Our target is a DUF7668 domain-containing protein from Propionibacterium acidifaciens, or possibly one domain of it. The site is a largely acidic surface where helical residues meet neighbouring loops, and the binder is an antibody Fv, made of a VH and a VL chain. Every structure here is modelled, and every effect on binding comes from computation rather than experiment.

Here is the target: MIRNENLPSSLVSSIQRIIDLIVEHNWAELSKDAPNSRVQWADMERELNSYGEDYATLPDDFIEKTHFGRLTSGGYWIDCPLWVVGHKTSDLEVQMEAFQKDSDAKWDIQIDDIRVP

And here is the starting antibody: VH: QVQLVQSGGEVKKPGASVKVSCKASGYTLTNSFMSWVRQAPGQGLEWMGWILAVYDITKYAQKVQGRVSMTIDTHTSTANMELRSLRSDDTAVYYCAKAFVFLAGGKYYPQIKVWGQGTTVTVSS VL: DVVMTQSPLSLPVTLGQPASISCRSSQSLLHSNGNNLLSWFQQRPGQSPRRLIYKGSIRASGVPDRFSGSGSGTDFTLKISRVEAEDVGVYYCMQSFQEPQTFGGGTKVEIK

Backbone model:
């Protein structure tokens, strides 16, 4: 399916950083980088461990398997699957929202959930 | 949380073989890199190689190439390292270490994250 | 092979004082994507190594905030802001930029 809109490159980079911290279970850095997240880190830990998968960092082309759209509030919703070795997505997805006060501001990424859709 | 539990220590004669096992709890090892590192008495750490089971890919350090075999049994979540034709300078603590993977530019960069408790192998005549 | 050089080899420190350990690589560990493929490990006496820092500067989960990593490319530093008794041990840097993956020679931290 061809999309009419791509995510800004600065948002793509921010998503990569957030996902890399998630798969490393680095909750301390996530508390700094995604402080407005709705999810509890203990719940994230439990969900990540429940499937017995070893999740990898995002490949360079991860956006091709990511679903996203605009929010009426002016940000983005993002459903980003986690990846495993072999350039393959897992069934597990991270659901996020992203907001920016202006075009030069750092993205405020808020993790809402991690689940199998 | 990944926990790696290794087999017990062994005493071997020169020329023998040793097999060190490493069991991962709570994870399958299919899509994981398992690294092996050794430490001779009073010495630093020496990388021996890694294995990725899903593609049957191994990389071995030149120093042990030809004498080492690394395997993963995904049904039991157990990695094994066999070192053959043992010499006295193979006396060391052998560690398995589960690696986290960065994918960049189409290449894997295994980063050691979690270490087993170590297995002492003593080679003496 | 990438050669990793640590200094000092031995570092006696008074409790509560800072400690600084240097690691230098024979070639850049900075990937074109901006990541430094350098890790720091702590090995307490009689124990297996434990990861402290990855990507040159990111503190691993569960590691106290008195540990920090800095540097890029060929020069990296591990700092302990205030040394505690439990910090005694040998510290290793390791590059994962290319095989064979290689460690520094280690820095032994002791309380004096």
């Amino acid at each position: 399916m061809i999309r009419n809109e791509n995510l800004p490159s600065s948002l793509v980079s921010s998503i990569q950083r957030i996902i890399d911290l998630i798969v490393e279970h680095n909750w301390a850095e996530l508390s700094k980088d995604a402080p407005n997240s709705r999810v509890q880190w203990a719940d994230m830990e439990r969900e990540l461990n429940s499937y017995g998968e070893d999740y990898a960092t995002l490949p360079d082309d991860f956006i091709e398997k990511t679903h996203f759209g605009r929010l009426t509030s002016g940000g983005y919703w993002i459903d980003c699957p986690l990846w495993v070795v072999g350039h393959k997505t897992s069934d597990l997805e991270v659901q996020m929202e992203a907001f920016q006060k202006d075009s030069d501001a750092k993205w405020d990424i808020q993790i809402d959930d991690i689940r199998v859709p | 949380q990944v926990q790696l539990v290794q087999s017990g220590g062994e005493v071997k004669k020169p020329g023998a073989s040793v097999k060190v096992s490493c069991k991962a709890s709570g994870y399958t090892l299919t899509n994981s890199f398992m690294s092996w590192v050794r430490q001779a008495p009073g010495q630093g750490l020496e990388w021996m190689g890694w294995i990725l089971a899903v593609y049957d890919i191994t990389k071995y350090a030149q120093k042990v190439q030809g004498r080492v075999s690394m395997t993963i049994d995904t049904h039991t979540s157990t990695a094994n390292m066999e070192l053959r034709s043992l010499r006295s300078d193979d006396t060391a603590v052998y560690y398995c270490a589960k690696a986290f993977v960065f994918l960049a530019g189409g290449k894997y960069y295994p980063q050691i994250k979690v270490w087993g408790q170590g297995t002492t192998v003593t080679v003496s005549s | 092979d990438v050669v990793m050089t640590q200094s000092p080899l031995s570092l006696p420190v008074t409790l509560g004082q800072p400690a600084s350990i240097s690691c230098r690589s024979s070639q850049s560990l900075l990937h074109s994507n901006g990541n430094n493929l350098l890790s720091w490990f702590q090995q307490r006496p009689g124990q297996s190594p434990r990861r402290l820092i990855y990507k040159g500067s990111i503190r691993a989960s569960g590691v106290p905030d008195r540990f920090s990593g800095s540097g890029s490319g060929t020069d990296f530093t591990l700092k302990i802001s205030r040394v505690e008794a439990e910090d005694v041990g040998v510290y290793y840097c390791m590059q994962s930029f290319q095989e064979p993956q290689t460690f520094g020679g280690g820095t032994k931290v002791e309380i004096k």

Numbering runs sequentially along each chain, without an antibody numbering scheme. Antibody residues carry VH or VL, and the partners they touch belong to the target. Each design is compared with the reference, the best design so far, which at the outset is the starting antibody.

We begin with VH Lys98His, which is predicted to bind the target less well than the reference. This lysine in CDR-H3 forms a salt bridge with the target's Asp54. Histidine is shorter and mostly uncharged at neutral pH, so it probably cannot replace that pairing. The variant has no reliable pose, so we cannot read its new contacts.

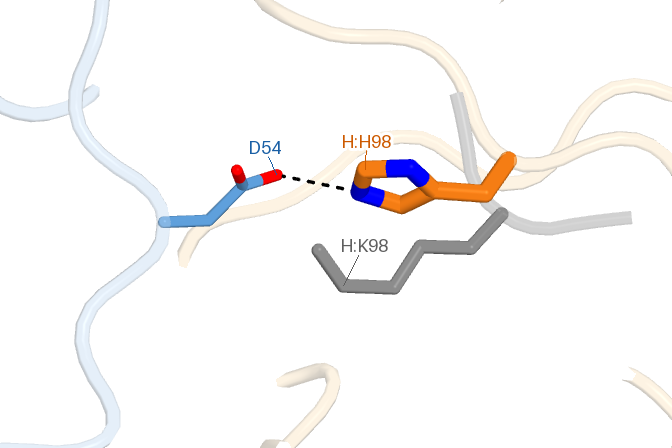
VH Lys98His beside target Asp54, with the old side chain in gray, the new one in orange and target residues in blue. In every panel, a dashed line is a polar contact in that particular model; the text follows the consensus of the predictions, so the two can differ.

Under VH Phe100Ile, Val101Thr and Phe102Met together, interaction with the target is predicted to be disfavoured. In this stretch of CDR-H3, VH Phe100 rests against Val23, Glu24 and Thr57, VH Val101 touches Val85 and hydrogen-bonds to Thr57 backbone to backbone, and VH Phe102 lies against Thr57. Removing both rings may cost packing, but the pose is uncertain and we cannot blame any one substitution.

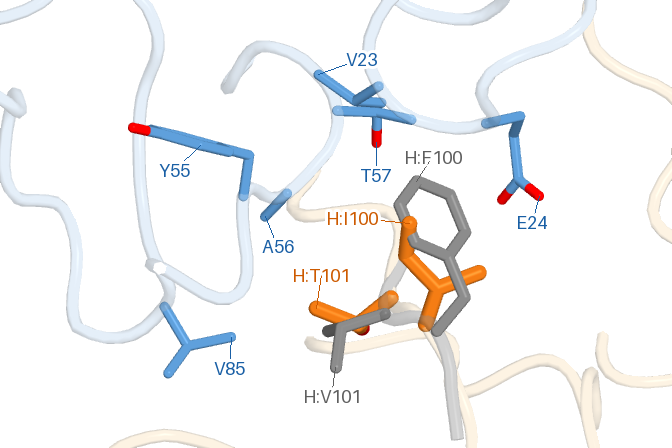
VH Phe100Ile and Val101Thr near target Val23, Glu24, Thr57 and Val85.

For VL Tyr54Ile, the computed verdict is destabilizing for binding. Although it is a framework residue, this tyrosine leans on Glu24 and hydrogen-bonds to Asn26. Isoleucine offers neither a flat ring nor a hydroxyl, which may explain the loss, though the model gives no dependable placement.

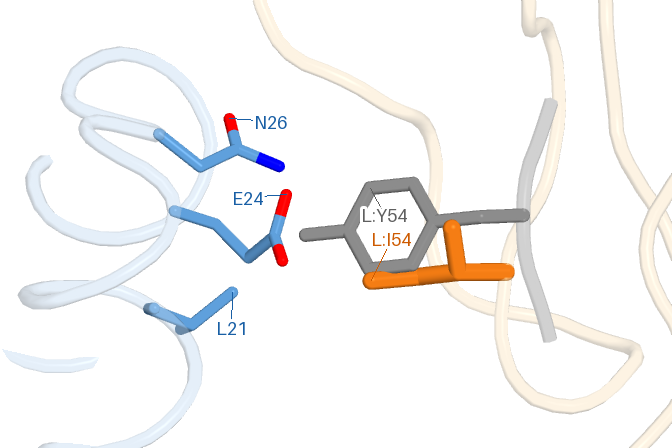
VL Tyr54Ile with target Leu21, Glu24 and Asn26.

Grafting VH Phe33Arg, Lys98Asn and Gly105Lys onto the reference greatly loosens its predicted grip. The original residues supply CDR-H1 packing against Val85, the salt bridge to Asp54 and a CDR-H3 backbone hydrogen bond to Asp60, respectively. No clear pose emerges. The antibody gains positive charge overall, so simply adding charge opposite to the target's does not seem to be enough.

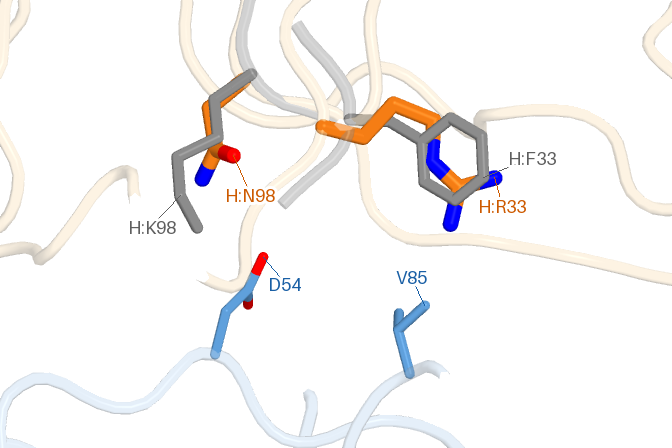
VH Phe33Arg and Lys98Asn, laid onto the reference pose, with target Asp54 and Val85.

With VH Lys98Leu alone, predicted binding worsens sharply. Leucine keeps some of lysine's hydrocarbon but offers nothing to the carboxylate of Asp54, and the complex cannot be placed with confidence. Histidine, asparagine and leucine all lack a dependable positive charge, which suggests that the salt bridge is what matters here.

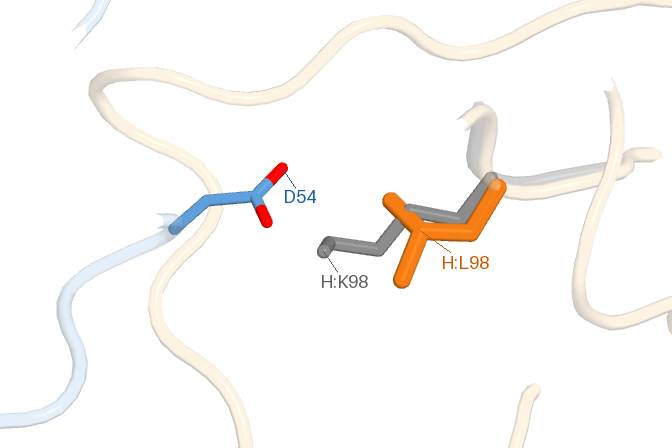
VH Lys98Leu, laid onto the reference pose, beside target Asp54.

VL Tyr54Leu appears, in the model, strongly detrimental to binding. Like isoleucine, leucine cannot hydrogen-bond to Asn26 through its side chain or present a ring to Glu24, so hydrophobic bulk alone seems insufficient. With neither pose settled, the contacts do not tell us why leucine fares worse.

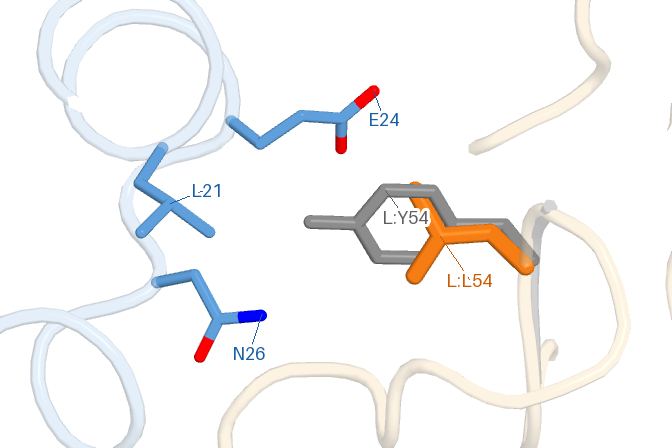
VL Tyr54Leu, laid onto the reference pose, with target Leu21, Glu24 and Asn26.

The design with VH Gly26Ser, Leu52Phe and Phe100Leu is predicted to be about as good a binder as the reference. In CDR-H1, the glycine only grazes Gly52, and the serine finds no lasting partner. In CDR-H2, phenylalanine sits against Val85 as leucine does. VH Leu100 keeps Val23 and Glu24 but loses Thr57, while VH Lys113 gains a hydrogen bond to the Glu24 backbone. Gains and losses may cancel, and we still keep the starting antibody.

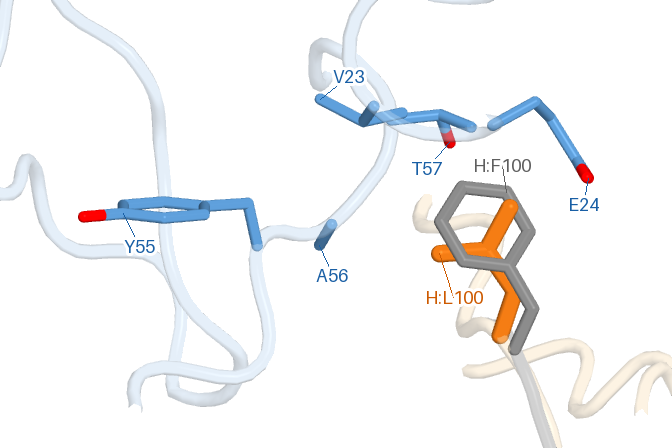
VH Phe100Leu with target Val23, Glu24 and Thr57.

Under VH Phe100Thr, Val101Asn and Lys113Tyr, the interaction is expected to be heavily disfavoured. Small polar side chains replace those that cover Val23, Glu24, Thr57 and Val85, and tyrosine cannot make the salt bridge that VH Lys113, also in CDR-H3, forms with Glu24. Any of these could matter, and there is no trustworthy pose to separate them.

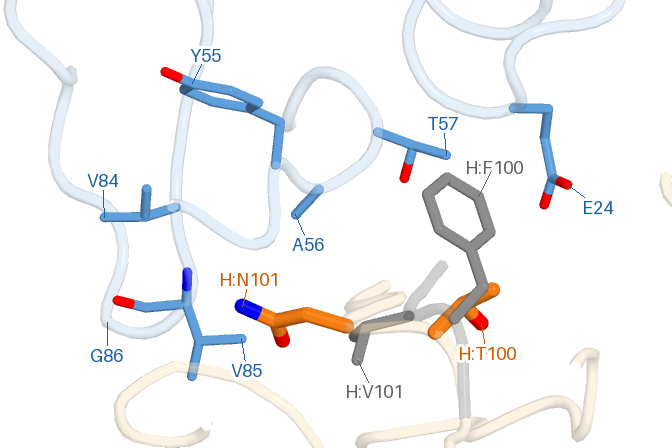
VH Phe100Thr and Val101Asn, laid onto the reference pose, near target Glu24, Thr57 and Val85.

For VH Val101Thr alone, the computed verdict is stabilizing, and this design becomes the reference. Threonine has valine's branched shape, with a hydroxyl in place of one methyl. The backbone hydrogen bond to Thr57 survives, packing moves from Val85 to Ala56, and VH Lys113 gains a hydrogen bond to the Glu24 backbone. The loop may simply seat better. Notice that this same substitution is part of an earlier losing trio, so a group's result need not apply to each member.

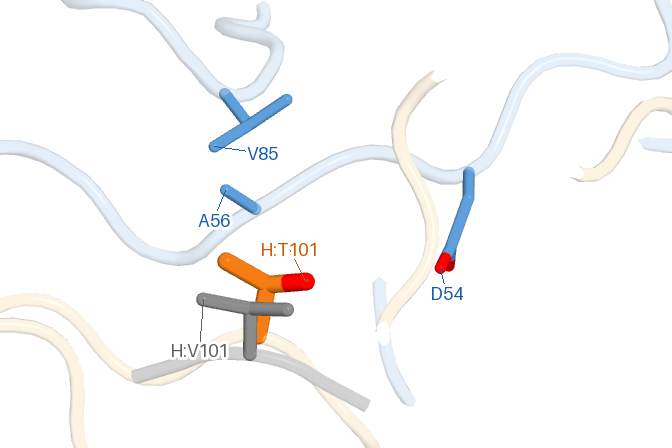
VH Val101Thr with target Asp54, Ala56 and Val85.

Grafting VH Phe100Leu, Leu103Ser and Lys113Asn onto this new reference loosens its predicted grip considerably. VH Leu103 lies against Pro59 and hydrogen-bonds to Thr57 through its backbone, while VH Lys113 engages Glu24 by charge, packing and hydrogen bonding. Leucine at VH 100 is tolerated in an earlier combination, so suspicion falls on the lost bulk and charge at the other positions, although the pose is unresolved.

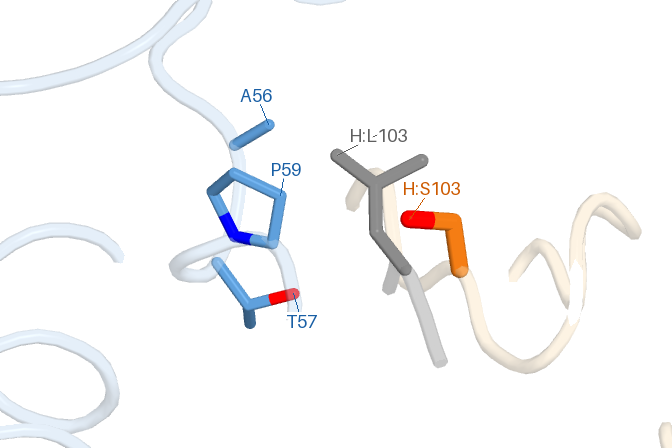
VH Leu103Ser, laid onto the reference pose, with target Ala56, Thr57 and Pro59.

With VH Phe33Ala, predicted binding worsens greatly. In the current reference this ring only brushes Asp54 and Val85, so its target contacts do not explain so large a loss. It may support the neighbouring antibody loops, but the variant yields no firm pose to check that against.

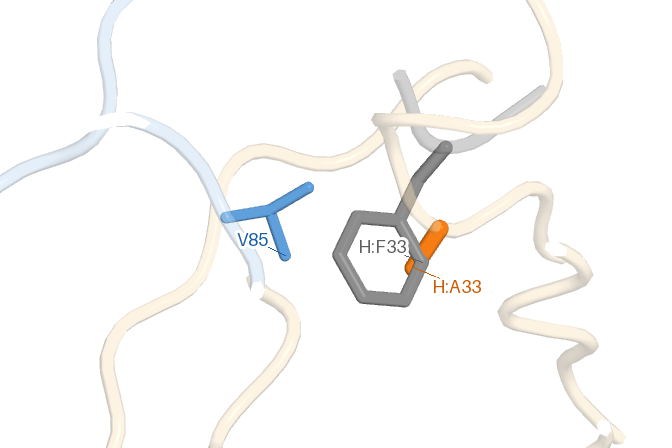
VH Phe33Ala beside target Val85.

VH Phe100Ile on its own appears highly detrimental to modelled binding. The phenylalanine now rests on Glu24 and Thr57. Isoleucine is smaller and branches close to the backbone, so in this version of the loop it may fit that surface poorly. Again, the placement is uncertain.

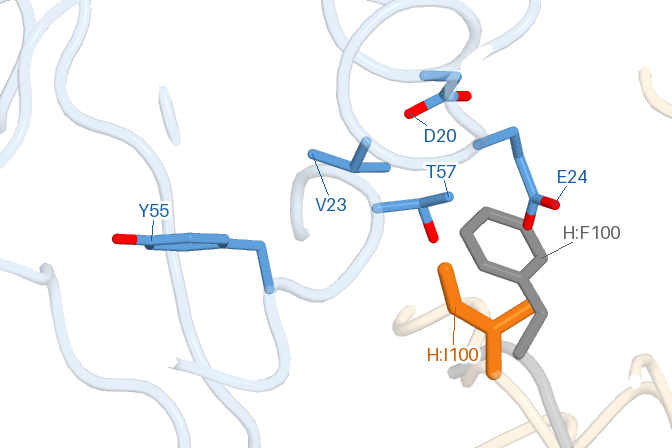
VH Phe100Ile with target Val23, Glu24 and Thr57.

The design combining VH Thr101Tyr with VL Arg59Gly and Ser61Tyr is predicted to be a far worse binder than the reference. VH Thr101 nestles against Ala56, where a large ring could be crowded. In CDR-L2, VL Arg59 hydrogen-bonds to Asn26 through its backbone, which glycine may loosen, and VL Ser61 just skims His25 and Asn26. Lacking a convincing pose, we cannot apportion the damage.

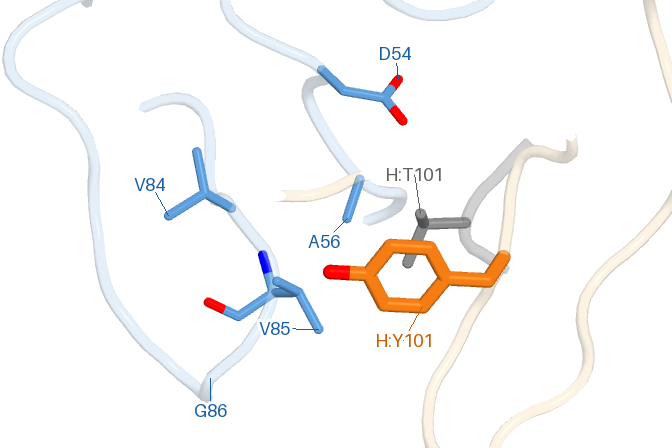
VH Thr101Tyr, laid onto the reference pose, near target Asp54, Ala56 and Val85.

Under VH Tyr27Arg, VH Tyr108Phe and VL Tyr54Phe, the predicted interaction is strongly disfavoured. VH Tyr27, in CDR-H1, lies against Gly52. The phenylalanines keep their rings but lack the hydroxyls with which VH Tyr108, in CDR-H3, can reach the Gly86 backbone and VL Tyr54 can reach Asn26. Those hydrogen bonds may matter, but the pose is undetermined and the arginine could also be responsible.

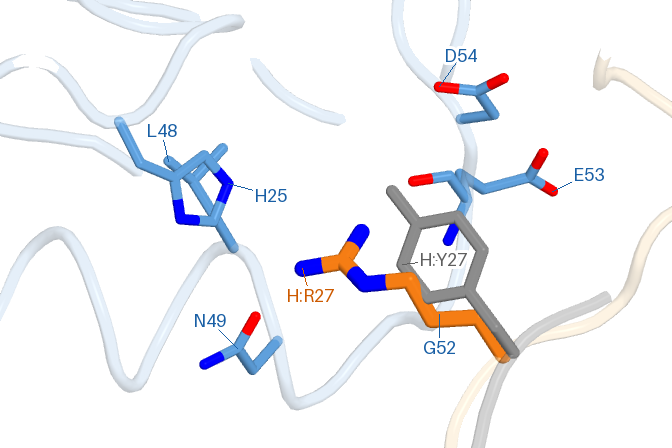
VH Tyr27Arg, laid onto the reference pose, near target Asn49, Gly52, Glu53 and Asp54.

For VH Tyr27Phe, VH Leu103Phe and VL Tyr54Gln, the computed verdict is severely destabilizing. The VH substitutions alter side chains that touch Gly52 and Pro59, and glutamine, though able to hydrogen-bond, gives up the ring against Glu24. No pose is secure and no cause is isolated, but every design that replaces VL Tyr54 has lost ground.

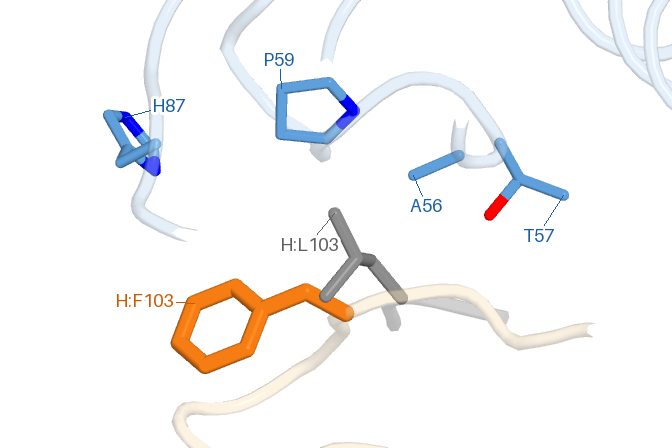
VH Leu103Phe, laid onto the reference pose, with target Thr57, Pro59 and His87.

Grafting VH Tyr55Glu, Phe100Ile and Leu103Tyr onto the reference greatly improves its predicted grip, and we carry all three forward. In CDR-H2, the tyrosine's packing on Gly86 gives way to a glutamate that only grazes Val85 and Gly86. VH Ile100 keeps Glu24 but loses Thr57, and VH Asn31 loses a hydrogen bond to Glu53. VH Tyr103 trades the leucine's contacts with Thr57 and Pro59 for packing against His87, a plausible partner for an aromatic ring.

These contacts do not fully explain the gain. Since VH Phe100Ile alone is strongly unfavourable on the same reference, one or both of its companions must offset or alter its effect, but we cannot say which.

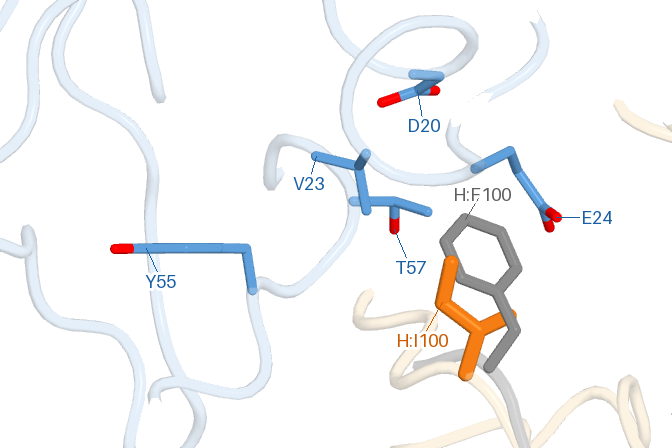
VH Phe100Ile with target Asp20, Val23, Glu24 and Thr57.

With VH Ala99Val, predicted binding improves, and this design becomes the reference. The alanine, in CDR-H3, has no persistent target contact, and valine only just reaches Asp54. The larger changes are in CDR-H1, where VH Tyr27 gains packing on Asp54 and VH Thr28 gains hydrogen bonds to the Gly52 backbone. The extra bulk probably acts indirectly, by adjusting how the loops sit.

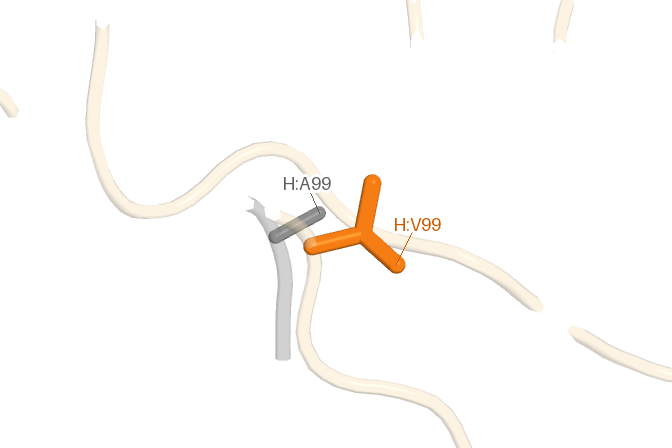
VH Ala99Val, with no target residue close enough to be drawn.

That brings us to the best design overall, which carries VH Tyr55Glu, Ala99Val, Phe100Ile, Val101Thr and Leu103Tyr. Its interface is confidently modelled, and it is predicted to bind far better than the starting antibody.

Here is its sequence: VH: QVQLVQSGGEVKKPGASVKVSCKASGYTLTNSFMSWVRQAPGQGLEWMGWILAVEDITKYAQKVQGRVSMTIDTHTSTANMELRSLRSDDTAVYYCAKVITFYAGGKYYPQIKVWGQGTTVTVSS VL: DVVMTQSPLSLPVTLGQPASISCRSSQSLLHSNGNNLLSWFQQRPGQSPRRLIYKGSIRASGVPDRFSGSGSGTDFTLKISRVEAEDVGVYYCMQSFQEPQTFGGGTKVEIK

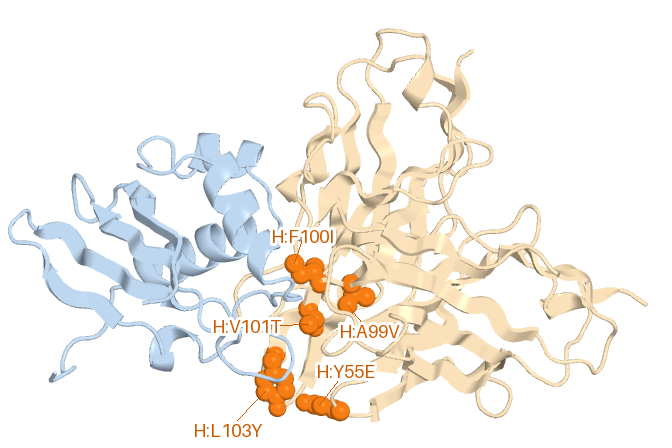
The whole final complex, with the target in pale blue, the antibody in pale orange and side chains that differ from the start as orange spheres.

So what does this target want? The predictions favour positive charges placed directly against its carboxylates. The best evidence is for VH Lys98 at Asp54. The final model also pairs VH Lys113 and VL Arg51 with Glu24, VL Lys55 with Asp20, and VL Arg59 with Glu29, though none of these is tested alone. Tyrosine is favoured at VL 54, for both Glu24 and Asn26, and phenylalanine at VH 33, despite its slight contact.

Along CDR-H3, the predictions favour valine at VH 99 and a compact threonine at VH 101, with backbone hydrogen bonds tying the loop to Thr57 and Asp60. VH 100 needs a hydrophobic side chain over Val23, Glu24 and Thr57, with isoleucine succeeding only alongside VH Glu55 and Tyr103, whose ring meets His87. Around the edges, VH Tyr27, Thr28 and Ser32 hold the loop bearing Gly52 and Asp54, VH Leu52 covers Val85, and VH Tyr108 reaches Gly86.

The predictions argue against neutralizing VH Lys98, putting an aliphatic residue at VL 54 or trimming VH Phe33 to alanine. They also warn against assuming that a substitution in CDR-H3 behaves the same way once other residues have changed.